Designing a minibinder against a plant SCP domain protein

The target is an SCP domain-containing protein from the Pentapetalae, a group of flowering plants, and the sequence used here may be just one domain of it. Its binding site combines a short beta strand with neighbouring loops and helical surfaces, and the binder is an 88-residue miniprotein. All structures and binding outcomes here come from computation, not experiment.

Target sequence: MPSFFHLASALVFILIVSHSCHAQQDYLDAHNTARASVGVEPLTWDDQVAAYAQQYASQLATDCNLVHSHGQYGENLAAGSGDFMTATKAVEMWVDEKQYYHHDSNTCDEGQVCGHYTQVVWRNSVRLGCARVQCNNGGYVVSCNYDPPGNFIGQTPY

Starting binder sequence: MEFVTKIPKSKYKKLVKIAFKEYKIYNKEEGKKKFIAYLDDGIIFPFPGDATLQFRIVGDKVYIRTKGSEEERKEIKKFLKKVLKKLQ

The two are predicted to dock like this:
């Protein structure tokens, strides 16, 4: 009889593969629409970066508390109750920070955050990998990771 | 979005706990189910009519803003006043 751990791992792999084809394109489309709007080359999907995102999002899924991994990649996180937090919704929330960002001065409006948006459009980031995992509380967490990382202090995203 | 107020970041965990509890009660009284969306540094609470309440951590502060029509923002401020009173 296969162990519960082996069965759970096989189910997660099957779900990841089936969702990766559709969700992969959703992540890419939303990122690359935003990048095109500011003249930045499209991101390409990277399976190693996506495996990292999957592993880390699975760790976060225990309680759906968003804490950065502090790994080698740039990282954007989002979560929501129920099935609200889709791939497209996560990227939309990050890109929505564009309205607060001022490229000419490389500044963000007082009391706002722009770092999720600047990572999305970070010119020197070239590889994208993302994952969406259901939390124990029934919500979903999304992690997108970027290689090379962006958001270096003192540099503009494009 | 309209700026409403800001509070110390040290109160964020308590603010969020109270706000989630009150939001659940609010939605139950309105007979509606609403979704919450959040980032590592903020939360968005949707309200009827595409109105929202936003918490955002920037530096050592939590900034609180509303979006919506003037009437919608007034209703959100009533909700927020209840939350902030319990935070004290």
């Amino acid at each position: 009889m296969p162990s519960f751990f082996h069965l759970a791992s096989a189910l997660v792999f099957i779900l990841i593969v089936s969702h990766s084809c559709h969700a992969q394109q959703d992540y890419l489309d939303a990122h690359n629409t935003a990048r095109a709007s500011v003249g930045v080359e499209p991101l390409t999907w990277d399976d190693q970066v996506a495996a990292y995102a999957q592993q880390y999002a699975s760790q976060l899924a225990t309680d759906c508390n968003l804490v950065h991994s502090h790994g080698q990649y740039g990282e954007n996180l989002a979560a929501g109750s129920g099935d609200f937090m889709t791939a497209t919704k996560a990227v939309e929330m990050w890109v929505d920070e564009k309205q607060y960002y001022h490229h000419d001065s490389n500044t963000c409006d007082e009391g706002q955050v722009c770092g999720h948006y600047t990572q999305v459009v970070w010119r020197n980031s070239v590889r994208l990998g993302c994952a969406r995992v259901q939390c124990n509380n029934g919500g979903y967490v999304v992690s997108c990771n970027y290689d090379p990382p962006g958001n270096f202090i003192g540099q503009t995203p494009y | 979005m309209e700026f409403v107020t800001k509070i110390p970041k040290s109160k964020y965990k308590k603010l969020v706990k109270i706000a989630f509890k009150e939001y659940k009660i609010y939605n139950k009284e309105e007979g509606k189910k609403k979704f919450i969306a959040y980032l590592d540094d903020g939360i968005i609470f949707p309200f009827p009519g595409d109105a929202t309440l936003q918490f955002r951590i920037v530096g050592d502060k939590v900034y609180i803003r509303t979006k919506g029509s003037e009437e919608e923002r007034k209703e959100i401020k009533k909700f927020l006043k209840k939350v902030l009173k319990k935070l004290q």

In the starting model, the binder's second strand, Ala37 to Leu39, lies along the target strand running from Leu77 to Gly80. Backbone hydrogen bonds join binder Tyr38 to target Ala79 and binder Ile36 to target Ser81. Just past the strand, binder Asp40 reaches target His68 and His116. The binder's fourth and fifth strands meet the target loop from Glu110 to Val113, and binder Arg56 forms a salt bridge with target Glu97.

Every mutation is in the binder. Each mutant is built on and compared with the baseline, the best design so far, which at first is the starting sequence.

1. Would you expect Phe35Asn to loosen this binder's hold on the target? No, it is predicted to tighten it. In the loop before the second strand, Phe35 rests against target Ser81, Gly82 and Phe84, whereas the smaller, polar asparagine touches only Phe84. A bulky ring may be an awkward fit beside this target loop, though the contacts alone do not explain the gain. Phe35Asn becomes part of the baseline.

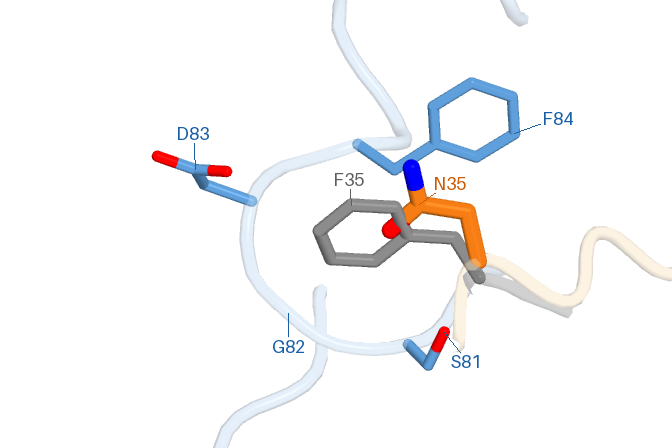
Phe35Asn, with the old side chain in gray, the new one in orange, and target Ser81, Gly82, Asp83 and Phe84 in blue. Throughout, dashed lines are the polar contacts of just the one model drawn; the text goes by what most predictions agree on, which may be fewer bonds.

2. How would you rate Tyr23Arg: helpful, harmful or neutral? Neutral, by prediction. Position 23 lies in the binder's first helix, where neither the aromatic ring nor the positively charged arginine makes lasting contact with the target. That probably explains why so large a chemical change matters so little. The baseline stays as it is.

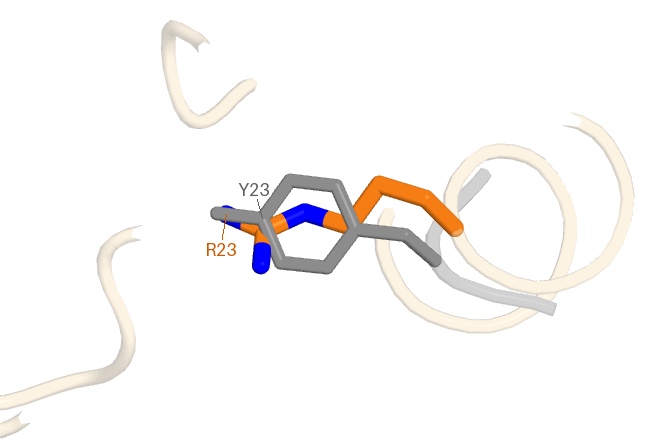
Tyr23Arg, with no target residue near enough to be drawn.

3. Which way does affinity for the target move with Lys13Arg + Val16Ile + Val58Ile? Downward, in the model. Positions 13 and 16, in the first helix, stay off the interface. On the fourth strand, Val58 sits against target Gly111 and Gln112, and the larger isoleucine also reaches Val113, while binder Arg56 loses a hydrogen bond it makes to the Val113 backbone in the baseline. Crowding at this target loop is a plausible cause, but no single mutation can be blamed. None is kept.

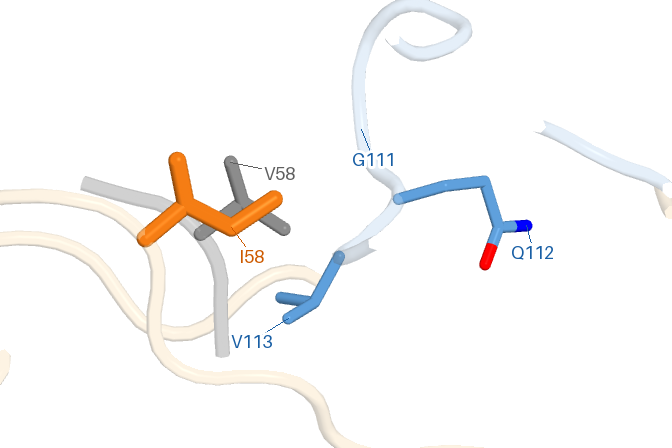
Val58Ile beside target Gly111, Gln112 and Val113.

4. Would you expect Val16Ile + Tyr23Arg + Tyr38Leu to loosen the hold? No, the predicted hold is about the same. Neither helix position engages the target. Leu38 preserves the backbone bond and packing with target Ala79, but gives up the tyrosine's contacts with target Leu66 and Gly80 and its hydrogen bond to the Cys64 backbone. Binder Leu39 also slips away from target Ala78 and His116. The thinner interface does not account for the level result, and the mutations could be masking one another. The baseline is unchanged.

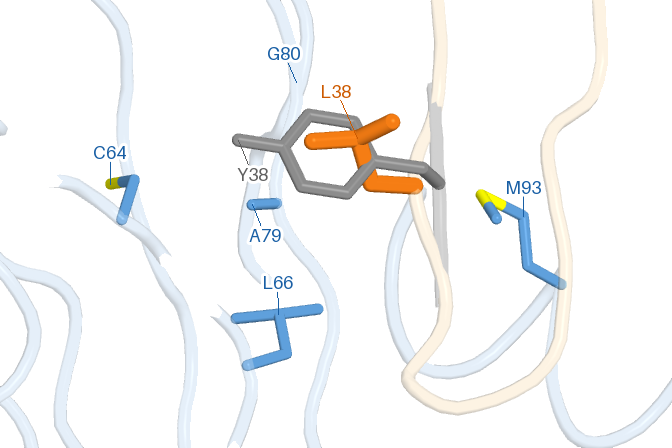
Tyr38Leu with target Cys64, Leu66, Ala79, Gly80 and Met93.

5. Does Lys13Arg on its own help, hurt or make no difference? It makes no appreciable difference to predicted binding. One long, positive side chain replaces another in the first helix, and neither settles against the target. This suggests that Lys13Arg alone is not behind the decline in mutant 3. The baseline still carries only Phe35Asn.

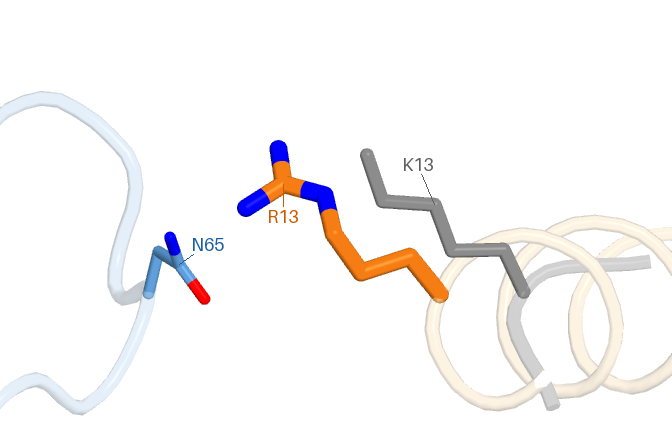
Lys13Arg with target Asn65.

6. In which direction does affinity move with Tyr38Trp + Asp40His + Arg65Thr? Nowhere; the computed affinity stays roughly put. Tryptophan, another aromatic hydrogen-bond donor, reproduces the contacts of Tyr38. His40 keeps the hydrogen bond to target His68, loses the one to His116 and picks up packing with Leu66. On the fifth strand, Arg65 bonds to the backbone of target Glu110 and Gly111, whereas the short threonine merely grazes Gln112. Gains and losses may cancel, or each may be small. The mutant is set aside.

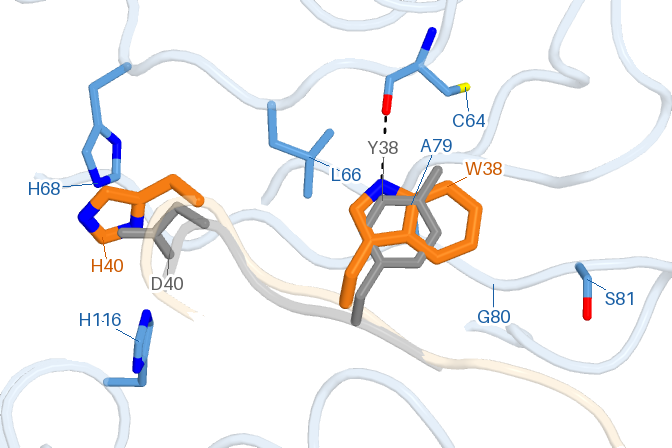
Tyr38Trp + Asp40His among target residues including Cys64, Leu66, His68, Ala79 and His116.

7. Should Arg65Leu loosen the binder's grip? No, the modelled grip is essentially unchanged. A leucine side chain cannot donate the arginine's hydrogen bonds, and it only brushes target Gly111 and Gln112. However, target Glu110 finds new partners, forming a salt bridge with binder Lys6 and a hydrogen bond with binder Tyr63. These may make up for the loss, even as binder Tyr38 lets go of target Cys64 and Leu66. The baseline keeps Arg65.

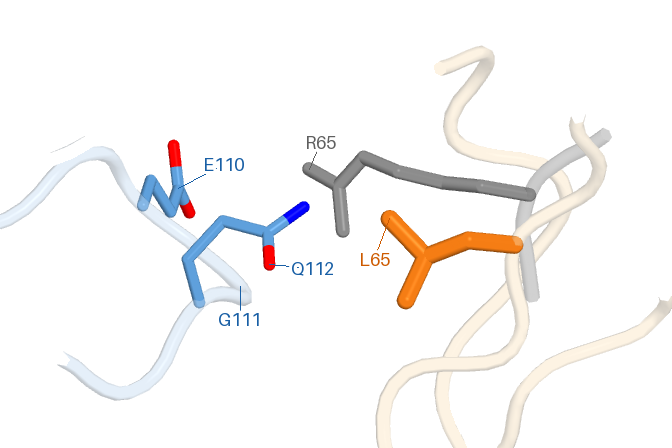
Arg65Leu beside target Glu110, Gly111 and Gln112.

8. How do you rate Asn35Gly + Ala37Val + Tyr63Trp: helpful, harmful or neutral? The prediction is neutral. Lacking a side chain, Gly35 hardly meets target Ser81 and Phe84. Val37 adds target Met85 to the alanine's hydrophobic partners, Phe84 and Met93, and Trp63 on the fifth strand covers target Glu110 as well as Gly111. Meanwhile binder Tyr38 parts from target Cys64 and Leu66, and binder Leu39 from target His116. The added bulk seems to redistribute contact more than improve it, and the baseline stands.

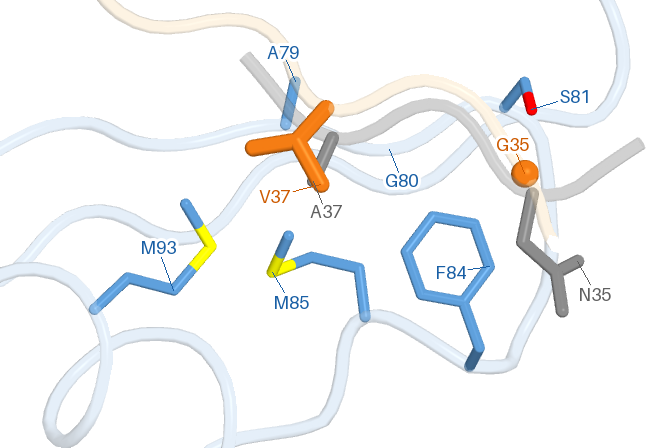
Asn35Gly + Ala37Val with target residues including Ser81, Phe84, Met85 and Met93.

9. Which way does affinity go with Lys13Arg + Tyr23Arg + Tyr26Arg? Upward, according to the prediction. All three positions are in the first helix, and none holds a stable contact with the target before or after. Binder Tyr38 and Arg56 even lose their hydrogen bonds to the backbone of target Cys64 and Val113, respectively, so the contacts do not explain the gain. Added positive charge or a subtle shift in the fold might contribute. Lys13Arg and Tyr23Arg are each neutral alone, but that does not separate an effect of Tyr26Arg from a joint one. All three join Phe35Asn in the baseline.

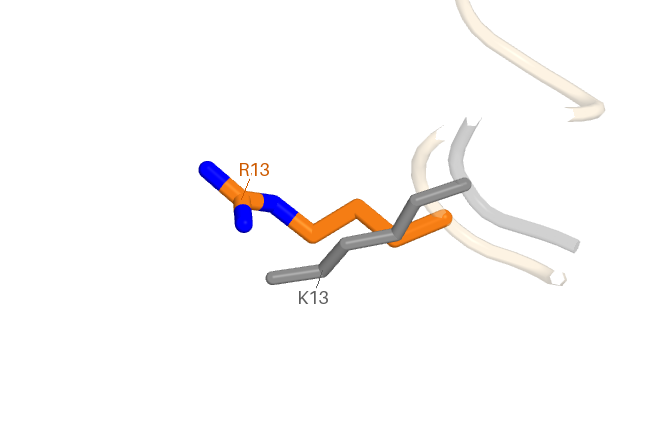
Lys13Arg, with no target residue close enough to appear.

10. Would you expect Tyr38Leu + Pro46Leu + Arg65Leu to loosen the hold? Yes, it loosens in the model. Leu38 stays paired with target Ala79 but no longer covers Gly80, and Leu65 forfeits the hydrogen bonds to target Glu110 and Gly111. On the third strand, Leu46 reaches target Phe84, which the proline does not, and binder Asn35 and Tyr63 gain hydrogen bonds to target Ser81 and Glu110, respectively. These additions apparently fall short of the losses, and the combination is dropped.

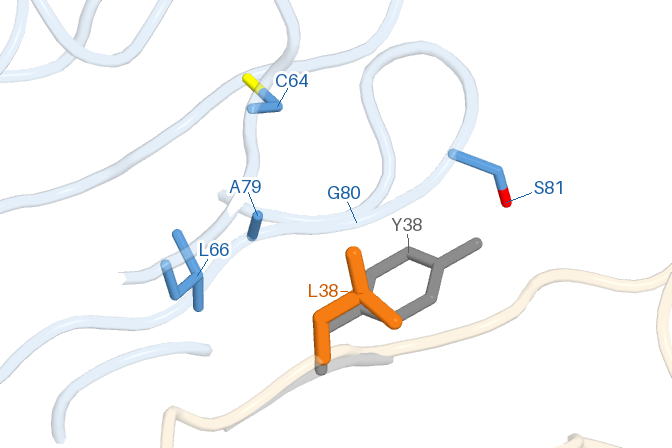
Tyr38Leu in the combined mutant, with target Cys64, Leu66, Ala79, Gly80 and Ser81.

11. Does Tyr38Leu by itself help, hurt or do neither? It hurts predicted binding. The backbone bond and packing with target Ala79 survive, and the only contact lost is with Gly80. Glycine leaves its backbone exposed, and a flat ring probably lies over it better than a branched side chain can. The same mutation is tolerated in mutant 4, with other partners and an earlier baseline, so its cost appears to depend on context. Tyr38 stays.

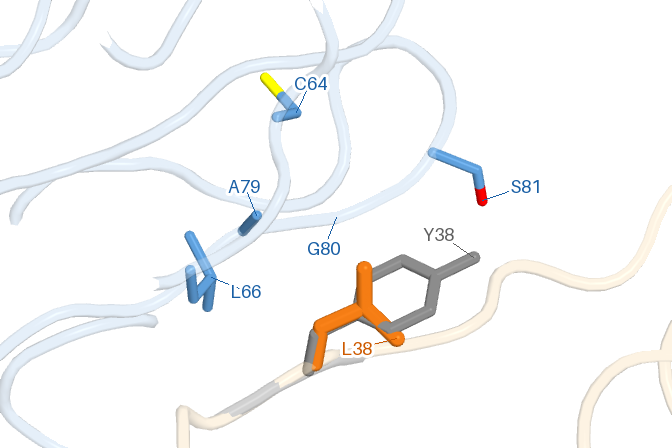
Tyr38Leu alone, with target Cys64, Leu66, Ala79, Gly80 and Ser81.

12. Where does affinity move with Val16Ile + Glu29Lys + Val58Ile? Sharply downward, by computation. Helix position 16 and loop position 29 have no persistent target partner, although Glu29Lys reverses a charge. Ile58 again extends the valine's reach to target Val113, while binder Arg65 stops packing against target Gly111 and binder Ala37 loses target Phe84. Crowding would fit both this result and mutant 3, but both also contain Val16Ile, so the cause remains unresolved. The baseline is retained.

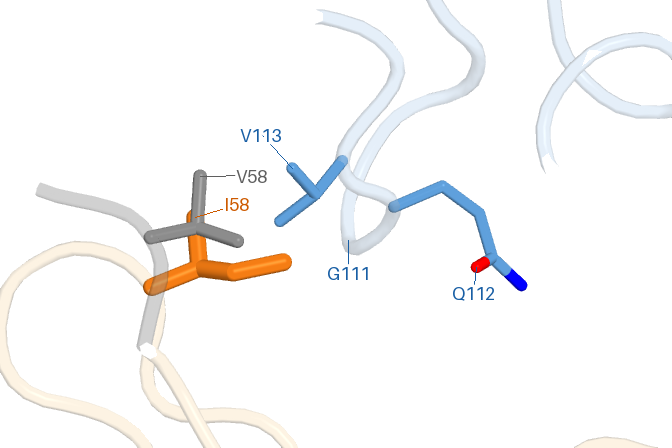
Val58Ile with the target loop residues Gly111, Gln112 and Val113.

13. Is Tyr38Ile likely to loosen the binder's hold? Yes, the predicted hold weakens. Isoleucine maintains the pairing with target Ala79 and gains contact with Leu66, but leaves Gly80, and binder Ala37 separates from target Phe84. As with leucine, hydrophobicity seems an incomplete substitute for the ring's shape on this baseline. The mutation is not carried forward.

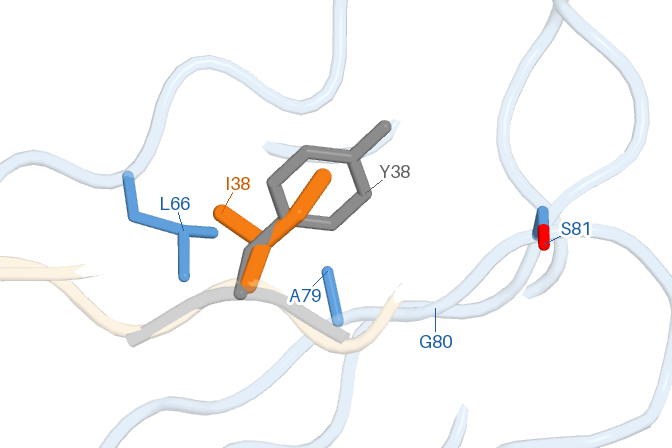
Tyr38Ile beside target Leu66, Ala79, Gly80 and Ser81.

14. How would you rate Ile25Lys + Lys32Glu + Arg65Leu: helpful, harmful or neutral? Harmful, the model predicts. Helix position 25 and loop position 32 change charge without engaging the target. Leu65 again gives up the backbone bonds to target Glu110 and Gly111, and binder Val58 loses target Gln112, though binder Tyr38 regains its bond to target Cys64. Arg65Leu is neutral in mutant 7, so the difference may lie in the other mutations, or in the absence here of new polar partners for target Glu110. None of the three is kept.

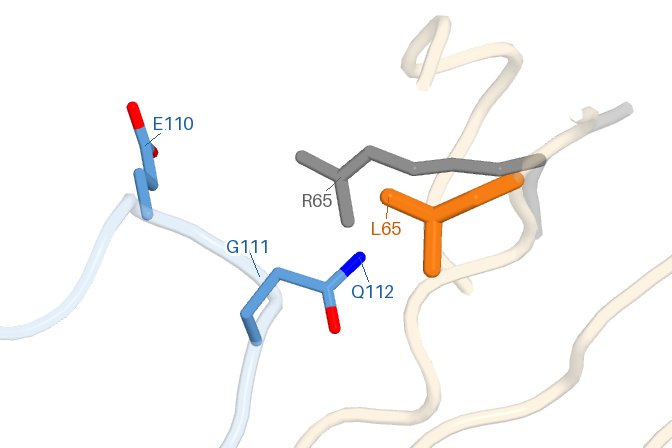
Arg65Leu with the target loop residues Glu110, Gly111 and Gln112.

15. In which direction does affinity move with Asp41Gln? Steeply downward, in the prediction. Both residues, in the loop after the second strand, lean against target Val113, so the contacts offer no explanation. Glutamine is longer and uncharged, and aspartate often stabilizes tight turns, so one possibility is that Asp41 helps shape the loop that presents binder Asp40 to the target histidines. Asp41 remains in the baseline.

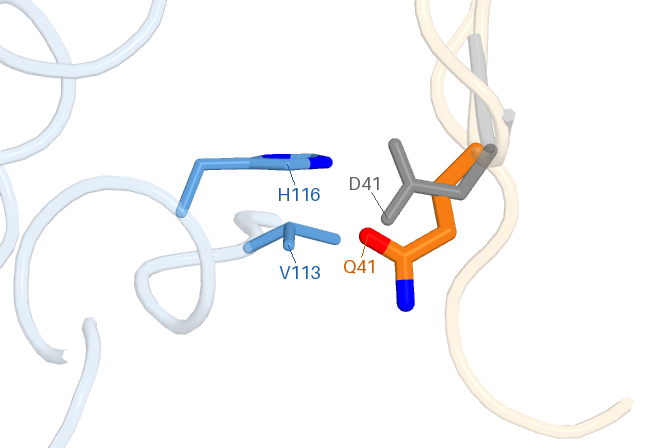
Asp41Gln near target Val113 and His116.

16. Would you expect Tyr38Phe + Tyr63Gln + Arg65Met to loosen the hold? Yes, it is computed to loosen. Phe38 preserves the tyrosine's contacts with target Ala79 and Gly80, and Gln63 still meets target Gly111. Met65 rests against target Gln112 but makes no hydrogen bonds to Glu110 or Gly111. The visible loss is at that target loop, although the three mutations cannot be judged separately. The baseline does not change.

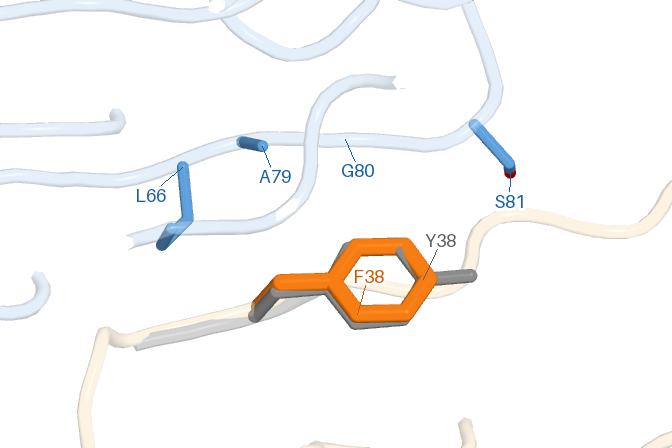
Tyr38Phe beside target Leu66, Ala79, Gly80 and Ser81.

The best design overall is mutant 9, which carries Lys13Arg + Tyr23Arg + Tyr26Arg + Phe35Asn. It is predicted to bind better than the starting design, and its interface is modelled with confidence.

Final binder sequence: MEFVTKIPKSKYRKLVKIAFKERKIRNKEEGKKKNIAYLDDGIIFPFPGDATLQFRIVGDKVYIRTKGSEEERKEIKKFLKKVLKKLQ

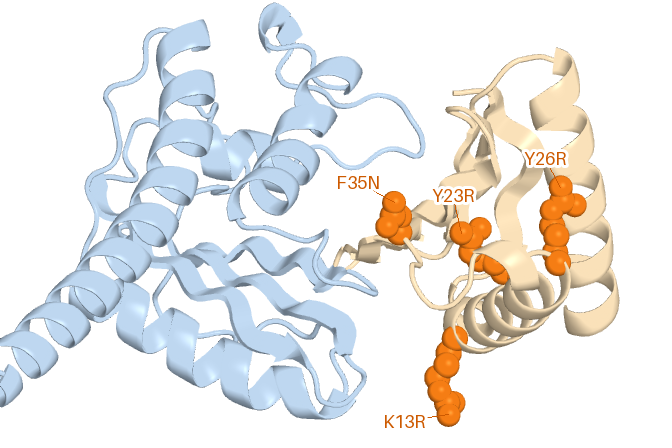
The whole final complex, with the target in pale blue, the binder in pale orange and the side chains that differ from the start as orange spheres.

The predictions favor a binder that pairs its backbone with target Ala79 and Ser81 through positions 38 and 36. An aromatic ring at binder position 38 covers target Gly80, while the nonpolar Ala37 and Leu39 meet target Phe84, Met93 and His116. Asparagine is preferred to phenylalanine at position 35. In the binder loop after the strand, Asp40 supplies hydrogen bonds to target His68 and His116, and aspartate is strongly preferred to glutamine at position 41.

Across the rest of the site, the favored design keeps binder Arg56 opposite target Glu97, and binder Val58, Tyr63 and Arg65 against the target loop around Gly111. Arg65 can sometimes be replaced without predicted cost, but no mutant lacking it comes out ahead. Arginines at binder positions 13, 23 and 26 are favored as a set, despite lying outside the interface. The predictions argue against Asp41Gln, against leucine or isoleucine at position 38, and against combinations containing Val16Ile + Val58Ile.